Antibody Fv substitutions against a Kineococcus restriction endonuclease subunit S

The target is restriction endonuclease subunit S from Kineococcus, possibly a single domain of it.

Target sequence: MPPPGAGEWQADAVTWLLDQAPPEFRSYAVVRHHPLLLAWLVAHHVRAQQEALRAARSTARRDLSQELPPEVAPRLFDVLDREELRLRRLARAVDLLEQAVRGRRFVPRM

Starting Fv, with each chain numbered sequentially: VH: EVQLVESGGGLVQPGGSLRLSCAASGFLLQYHAIHWVRQAPGKGLEWVGAIFAIIPYTNYADSVKGRFTISADTSKNTAYLQMNSLRAEDTAVYYCARRGSEDSPSALAYWGQGTLVTVSS VL: DIQMTQSPSSLSASVGDRVTITCRASQVIRDYLAWYQQKPGKAPKLLIYAAKKLLSGVPSRFSGSGSGTDFTLTISSLQPEDFATYYCQQHRHINITFGQGTKVEIK

Predicted structure:
């Protein structure tokens, strides 16, 4: 049984995914018509950000905190912590959305 | 690969304004300190200022405070140097540079090619 | 701000010579000192960081020494491609500062 507003649900999903992606994704016509591809691209974008943040935290821990003014260095770690939490939540949300998109194709009719 | 490309240099009159761009590729700009360094013709290297966009944090050399502003647009992975109230002594090649991550913390391992700013009547 | 004073401002040398350039910081910077080579029309090239650590690909004839406030760059046997201007730079603080440069010229 399809959910009410199934077509509207997919359009909302694409809009939400594009809001999480780099702005240039809006100019790629192909992604607006392929929600699963868009979800995959957004997931990889989020993973790339998580990797960049992990590297930034390692550098900050090693040296960078000593190079910044004493009042600024704690702000760096606070911001990195908030960004880590944001990216973790975003990754989970994209994963759930990807699974939902797949679920519509999970029980094929032969 | 890490790359930095400056643009926006040119000829400008004293008192004028100019905005330089530093387009980054191969890394996410907001997670690194980006420095602007200039070099007047036949002279040495002079630090202008830096931005660490994610904090955010900026600082400037005394010689440019109040006249220059460093900013970033993380969606374009680009840093900017807005130069106002330009003087003849601001004539220089302007470089953007990034610190090394693994083996040279605040040493500037990555440099752009530079962009020339000429302040002349 | 930490002021960096380089000496000499220029020197003349021949291929094969041992060249020594010094750099003094106005405050203790431990070993947070970098050395750059710059050829005309090019961006500076990082040679040494943390006073003594050679960047990958930098010839072993370059060496750095010192800690605290007094630092030295040594080129053990000058080669034709080493005629350039050299800068020291403190990287103890994010408001980095450079020495005024040392031009190494062919005698």
């Amino acid at each position: 049984m399809p959910p009410p507003g199934a077509g509207e649900w997919q359009a909302d999903a694409v809009t939400w995914l594009l809001d999480q992606a780099p702005p240039e994704f809006r100019s790629y016509a192909v992604v607006r018509h392929h929600p699963l591809l868009l979800a995959w691209l957004v997931a990889h974008h989020v993973r790339a950000q998580q990797e960049a943040l992990r590297a930034a935290r390692s550098t900050a821990r090693r040296d960078l905190s000593q190079e910044l003014p004493p009042e600024v260095a704690p702000r760096l770690f606070d911001v990195l912590d908030r960004e880590e939490l944001r990216l973790r939540r975003l990754a989970r949300a994209v994963d759930l959305l990807e699974q939902a998109v797949r679920g519509r194709r999970f029980v094929p009719r032969m | 690969e890490v790359q930095l490309v400056e643009s926006g240099g040119g000829l400008v009159q004293p008192g004028g304004s100019l905005r330089l761009s530093c387009a980054a590729s191969g890394f996410l700009l907001q997670y690194h300190a980006i420095h602007w360094v200039r070099q007047a013709p036949g002279k040495g290297l002079e630090w202008v200022g830096a931005i660490f966009a994610i904090i955010p944090y900026t600082n400037y050399a005394d010689s440019v405070k109040g006249r220059f502003t460093i900013s970033a647009d993380t969606s374009k992975n680009t840093a900017y140097l807005q130069m106002n109230s330009l003087r003849a002594e601001d004539t220089a090649v302007y470089y953007c540079a990034r610190r090394g991550s693994e083996d040279s913390p605040s040493a500037l391992a990555y440099w752009g090619q530079g962009t020339l700013v000429t302040v002349s009547s | 701000d930490i002021q960096m004073t380089q000496s000499p401002s220029s020197l003349s040398a021949s291929v094969g010579d041992r060249v020594t350039i010094t750099c003094r910081a106005s405050q203790v910077i431990r070993d947070y000192l970098a050395w750059y080579q710059q050829k005309p029309g090019k961006a500076p090239k990082l040679l040494i960081y943390a006073a003594k650590k050679l960047l990958s690909g930098v010839p072993s004839r370059f060496s750095g020494s010192g800690s605290g406030t007094d630092f030295t760059l040594t080129i053990s046997s000058l080669q034709p491609e080493d005629f350039a201007t050299y800068y020291c730079q403190q990287h103890r603080h994010i408001n980095i500062t450079f020495g005024q440069g040392t031009k190494v010229e062919i005698k």

All structures and binding effects here are computer predictions, not measurements.

Trial 1. Heavy Y57I + light H93K. Heavy Tyr57 lies against target Leu68, Pro69 and Val72, while light His93 grazes Gln66 and Glu67. The pair is predicted to bind far worse. No reliable pose emerges. Isoleucine may cover that nonpolar patch less well than a flat ring, but the lysine could also be responsible.

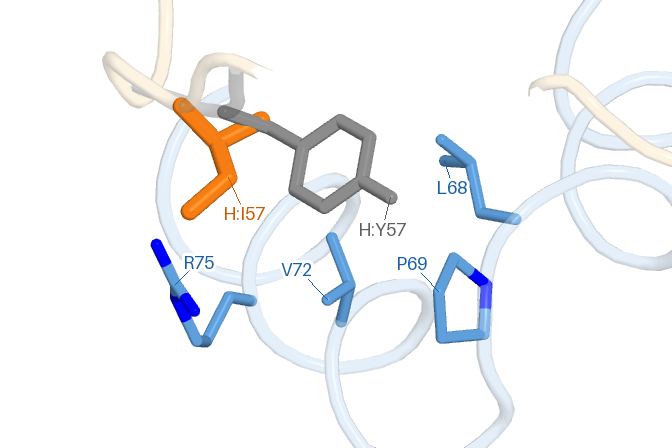
Heavy Y57I overlaid on the earlier pose near Leu68, Pro69 and Val72, with the old side chain gray, the new one orange and target residues blue. Here and below, any dashes link polar atoms that lie close in one sampled model; the discussion ignores those that don't recur across predictions.

Trial 2. Heavy I54K + light R30Q. Heavy Ile54 rests on target Val79, and light Arg30 hydrogen-bonds to Gln66. The variant badly underperforms in silico and cannot be placed with confidence. A charge on a hydrophobic helix face is plausibly costly, and glutamine may lack arginine's reach.

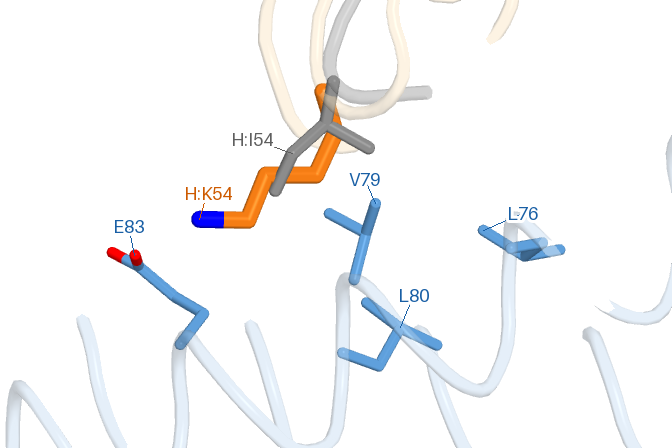
Heavy I54K overlaid on the earlier pose near Leu76, Val79 and Leu80.

Trial 3. Heavy L28R + Y31F + E102D. Leu28 touches target Gln49 and Ala52, Tyr31 covers Ala52, Leu53, Ala56 and Leu80, and Glu102 brushes Arg62. The modelled interface deteriorates sharply, leaving no dependable pose. Arginine may suit Leu28's partly nonpolar site poorly, though the substitutions cannot be separated.

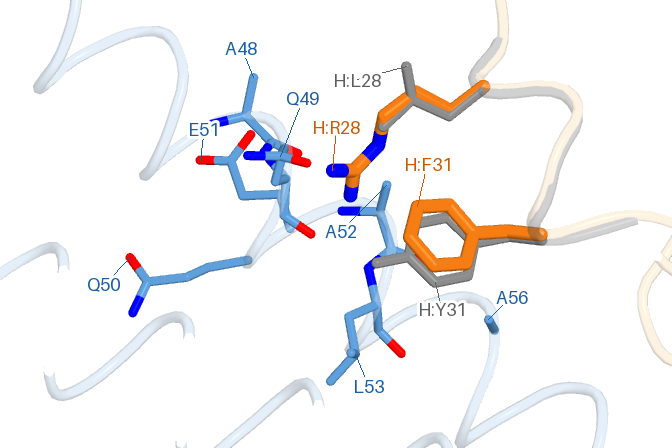
Heavy Y31F and L28R overlaid on the earlier pose near Gln49, Ala52 and Leu53.

Trial 4. Heavy I54L + light H93S. Heavy Ile54 contacts target Val79, and light His93 sits at the interface's edge. Predicted binding is worse, and the pose is uncertain. Leucine is just as hydrophobic, so if it is responsible, branching probably matters.

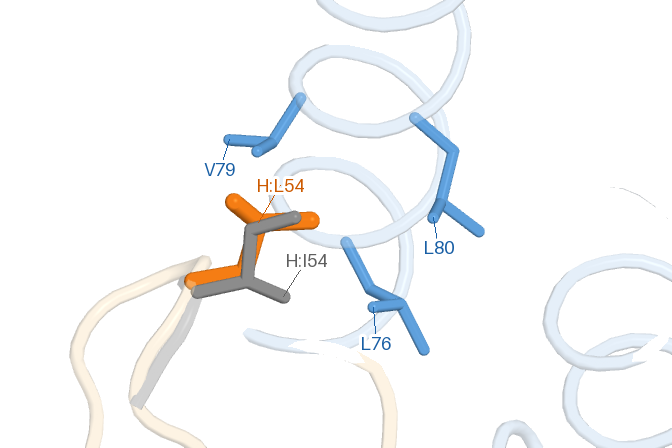
Heavy I54L beside Leu76, Val79 and Leu80.

Trial 5. Heavy I54F + heavy E102R + light Y32R. Heavy Ile54 meets target Val79, heavy Glu102 skims Arg62, and light Tyr32 hydrogen-bonds to Gln66. This combination underperforms in silico. Without a trustworthy pose, the ring's bulk and repulsion from Arg62 are only possible explanations.

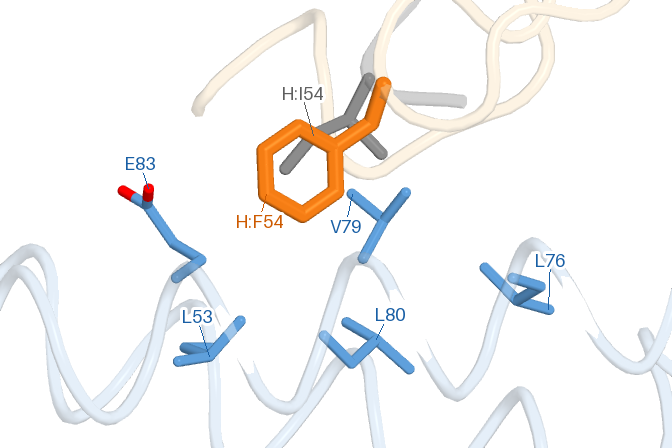
Heavy I54F beside Val79, Leu80 and Glu83.

Trial 6. Heavy Y57W + R99Q. Tyr57 covers the target patch around Pro69, and Arg99 forms a salt bridge with Glu67. The result is predicted to bind much worse, with no convincing placement. Glutamine cannot keep the charge pair, and tryptophan may be too large.

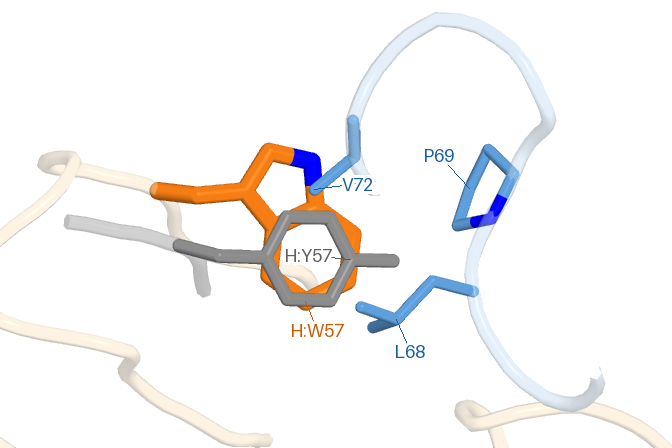
Heavy Y57W beside Leu68, Pro69 and Val72.

Trial 7. Heavy Q30K + D103R. Neither Gln30 in CDR-H1 nor Asp103 in CDR-H3 holds a steady target contact. The variant outperforms in silico and becomes the baseline. Lys30 forms a salt bridge with target Glu83, and heavy Ile54 now reaches Glu83 too, while heavy Tyr31 loses Leu80. The bridge is the likeliest benefit, since Lys30 also approaches the like-charged Arg86, and Arg103 gains only an awkward proximity to Arg62.

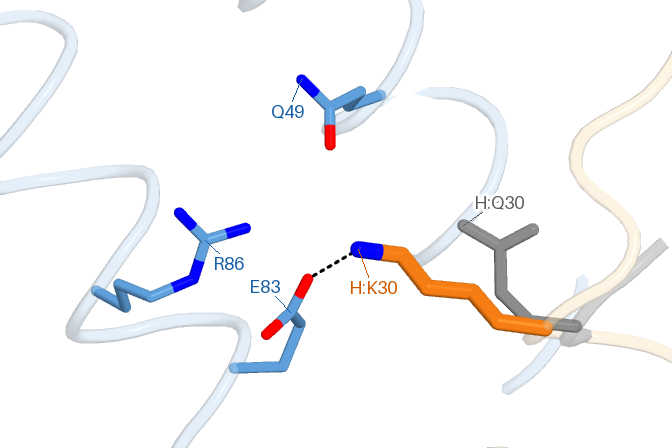
Heavy Q30K beside Gln49, Glu83 and Arg86.

Trial 8. Heavy I54F + light H93S. Heavy Ile54 now spans target Val79 and Glu83, and light His93 just reaches Glu67. The modelled interface deteriorates. Phe54 keeps those neighbors and adds Leu80, while Ser93 stays marginal. The contacts do not explain the loss, but touching more target is evidently no guarantee of improvement.

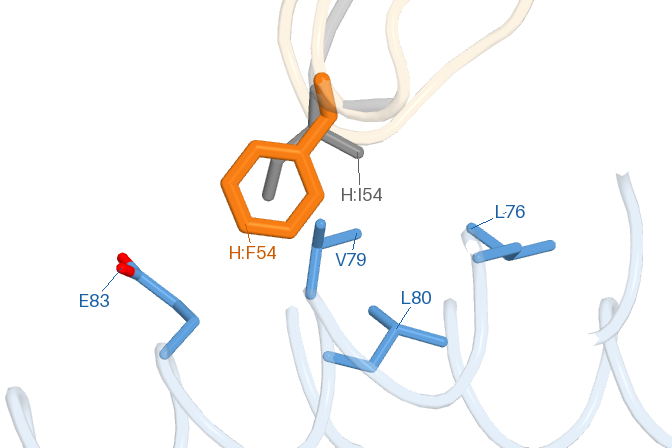
Heavy I54F beside Val79, Leu80 and Glu83.

Trial 9. Heavy I55L + heavy E102T + light R30K. Heavy Ile55 nestles against target Val72, Arg75 and Leu76, heavy Glu102 grazes Arg62, and light Arg30 bonds to Gln66. Predicted binding is essentially unchanged, so the baseline stays. Leu55 keeps the packing, and it and Thr102 add backbone hydrogen bonds to Arg75 and Arg62 respectively. Light Lys30 lets go of Gln66, so gains and losses may cancel.

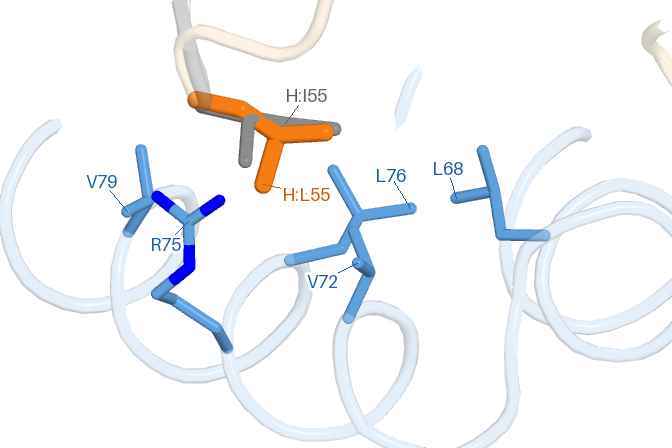
Heavy I55L beside Val72, Arg75 and Leu76.

Trial 10. Heavy Y57I + R103D. Tyr57 rests on target Leu68, Pro69 and Val72, and Arg103 is near Arg62. The design is predicted to bind far worse and has no reliable pose. Restoring aspartate should relieve repulsion, so the missing ring, shared with trial 1, is the stronger suspect.

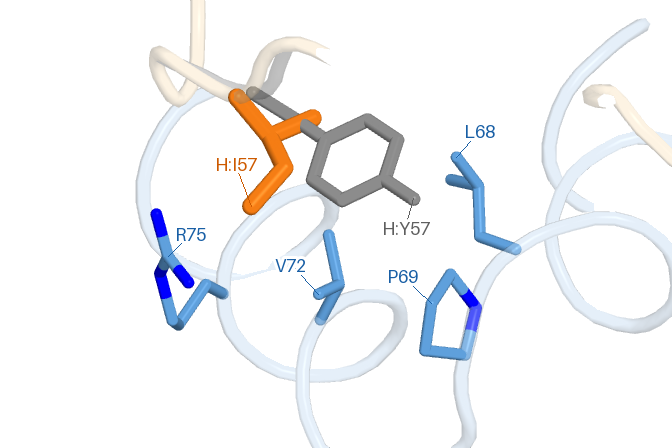
Heavy Y57I overlaid on the earlier pose near Leu68, Pro69 and Val72.

Trial 11. Heavy Y57R + light R92F. Heavy Tyr57 occupies the same patch, and light Arg92 hydrogen-bonds to the backbone of target Gln66. In silico, the pair underperforms by a wide margin, with its placement unresolved. Arginine probably matches the nonpolar patch poorly, and phenylalanine's side chain cannot donate a hydrogen bond.

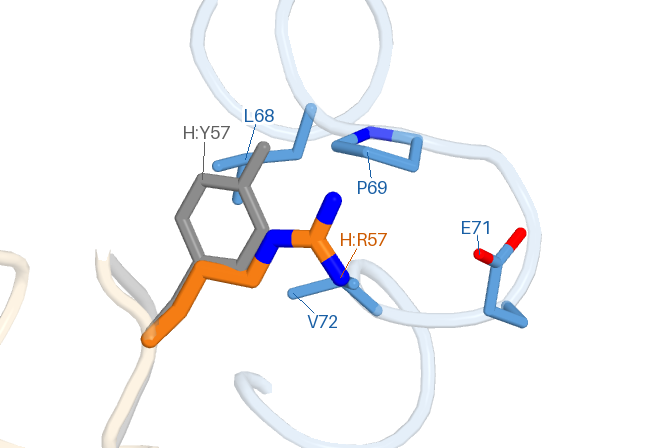
Heavy Y57R overlaid on the earlier pose near Leu68, Pro69 and Val72.

Trial 12. Heavy P56H + heavy S106D + light R92Y. Heavy Pro56 bonds through its backbone to target Arg75, heavy Ser106 bonds to Glu67, and light Arg92 to the Gln66 backbone. The modelled interface deteriorates severely, and no credible pose remains. Aspartate may repel Glu67, and removing proline may loosen CDR-H2.

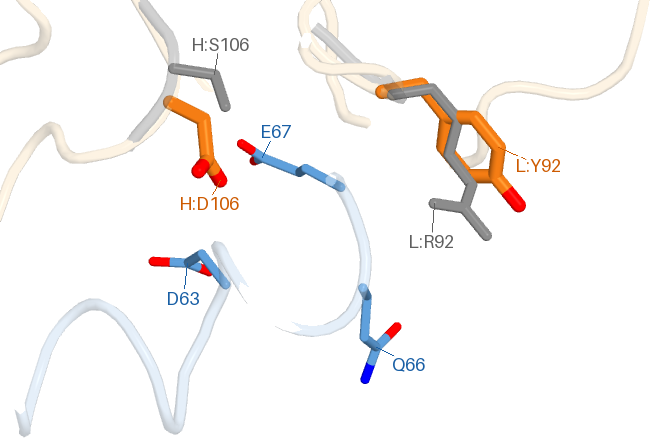
Light R92Y and heavy S106D overlaid on the earlier pose near Asp63, Gln66 and Glu67.

Trial 13. Heavy S106G + light Y32N. Heavy Ser106 hydrogen-bonds to target Glu67, while light Tyr32 by now only brushes Gln66. The pair is predicted to bind better and is carried forward. Gly106 hardly meets Glu67, and Asn32 has no steady partner. Heavy Pro105 also loses Asp63, and light Arg92 its Gln66 bond. These contacts do not account for the gain, though smaller residues might ease crowding.

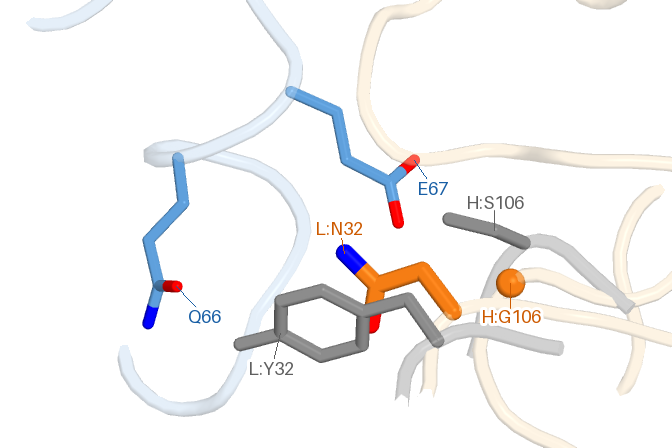
Heavy S106G and light Y32N beside Gln66 and Glu67.

Trial 14. Heavy K30R + heavy I54F + light H91S. In this baseline, heavy Lys30 bridges to target Glu83 and hydrogen-bonds to Gln49, heavy Ile54 touches Val79 and Glu83, and light His91 bonds to Glu67. The variant heavily underperforms in silico. Heavy Arg30 loses Glu83 and Gln49 yet stays near Arg86, and Ser91 only grazes Glu67. Phe54 adds Leu80, and heavy Pro105 regains Asp63, while heavy Arg99 leaves Leu64. The lost polar contacts probably outweigh the added packing.

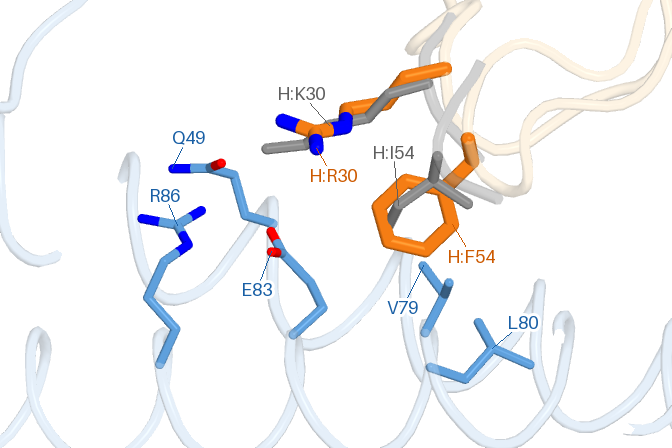
Heavy I54F and K30R beside Gln49, Val79, Glu83 and Arg86.

Trial 15. Heavy Y31F + heavy I55V + light N32R. Heavy Tyr31 covers target Ala52, Leu53, Ala56 and Glu83, also hydrogen-bonding to the last. Heavy Ile55 touches Val72, Arg75 and Leu76, and light Asn32 has no steady contact. The modelled interface improves, and these substitutions are kept. Phe31 gives up the hydrogen bond but gains Leu80, Val55 releases Val72, and Arg32 forms a salt bridge with Asp63. Heavy Pro105 regains Asp63, light Arg92 the Gln66 backbone and light Ile94 Leu68, while light His91 loses its Glu67 bond. The bridge and nonpolar packing plausibly help, but neither is isolated. Heavy Phe31 and light Arg32 also appeared in trials 3 and 5, so their value may depend on the accompanying substitutions.

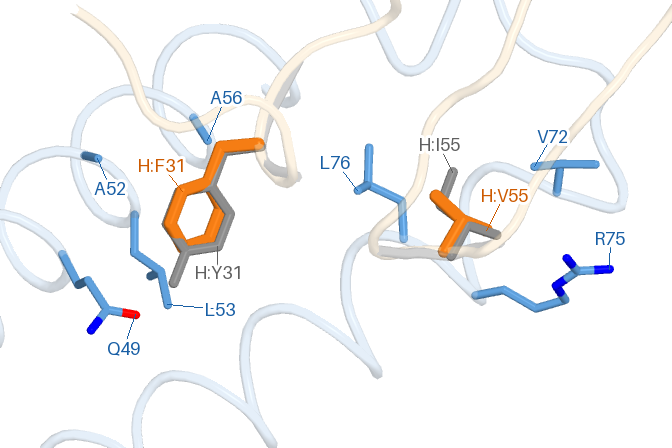
Heavy Y31F and I55V beside Ala52, Leu53, Arg75 and Leu76.

The best design carries heavy Q30K + Y31F + I55V + D103R + S106G and light Y32R. It is predicted to bind far better than the starting Fv, with moderate confidence in the modelled interface.

Final sequence: VH: EVQLVESGGGLVQPGGSLRLSCAASGFLLKFHAIHWVRQAPGKGLEWVGAIFAIVPYTNYADSVKGRFTISADTSKNTAYLQMNSLRAEDTAVYYCARRGSERSPGALAYWGQGTLVTVSS VL: DIQMTQSPSSLSASVGDRVTITCRASQVIRDRLAWYQQKPGKAPKLLIYAAKKLLSGVPSRFSGSGSGTDFTLTISSLQPEDFATYYCQQHRHINITFGQGTKVEIK

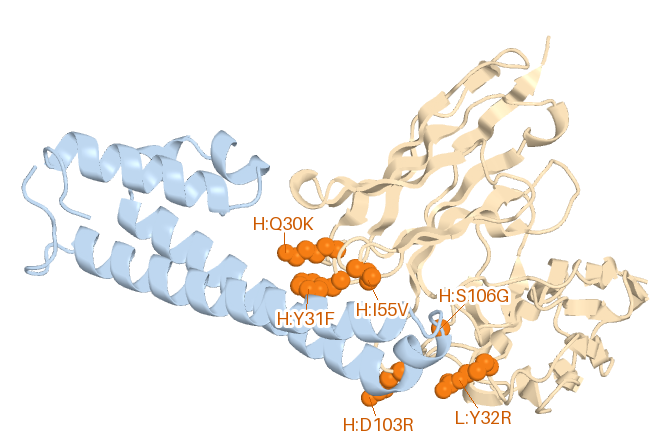
The final complex, with the target pale blue, the binder pale orange and side chains that differ from the start as orange spheres.

For this target, the predictions favor well-fitted hydrophobic side chains on the helical face. Heavy Phe31 covers Ala52, Leu53, Ala56 and Leu80, Phe52 meets Leu64 and Leu76, Ile54 rests on Val79, and Tyr57 lies over Leu68, Pro69 and Val72. Heavy position 55 appears to accept isoleucine, leucine or valine.

Around that core, they favor positive partners for the target's acids: heavy Lys30 for Glu83, heavy Arg99 for Glu67 and light Arg32 for Asp63. Light Arg30 and Arg92 supply hydrogen bonds to Gln66, while the backbones of heavy Pro56 and light Ile94 engage Arg75 and Glu67.

Avoid replacing heavy Tyr57, heavy Ile54 or light Arg92, and be wary of arginine at heavy 30 or an acid facing Glu67. Every such variant fares worse in silico, although always alongside other substitutions.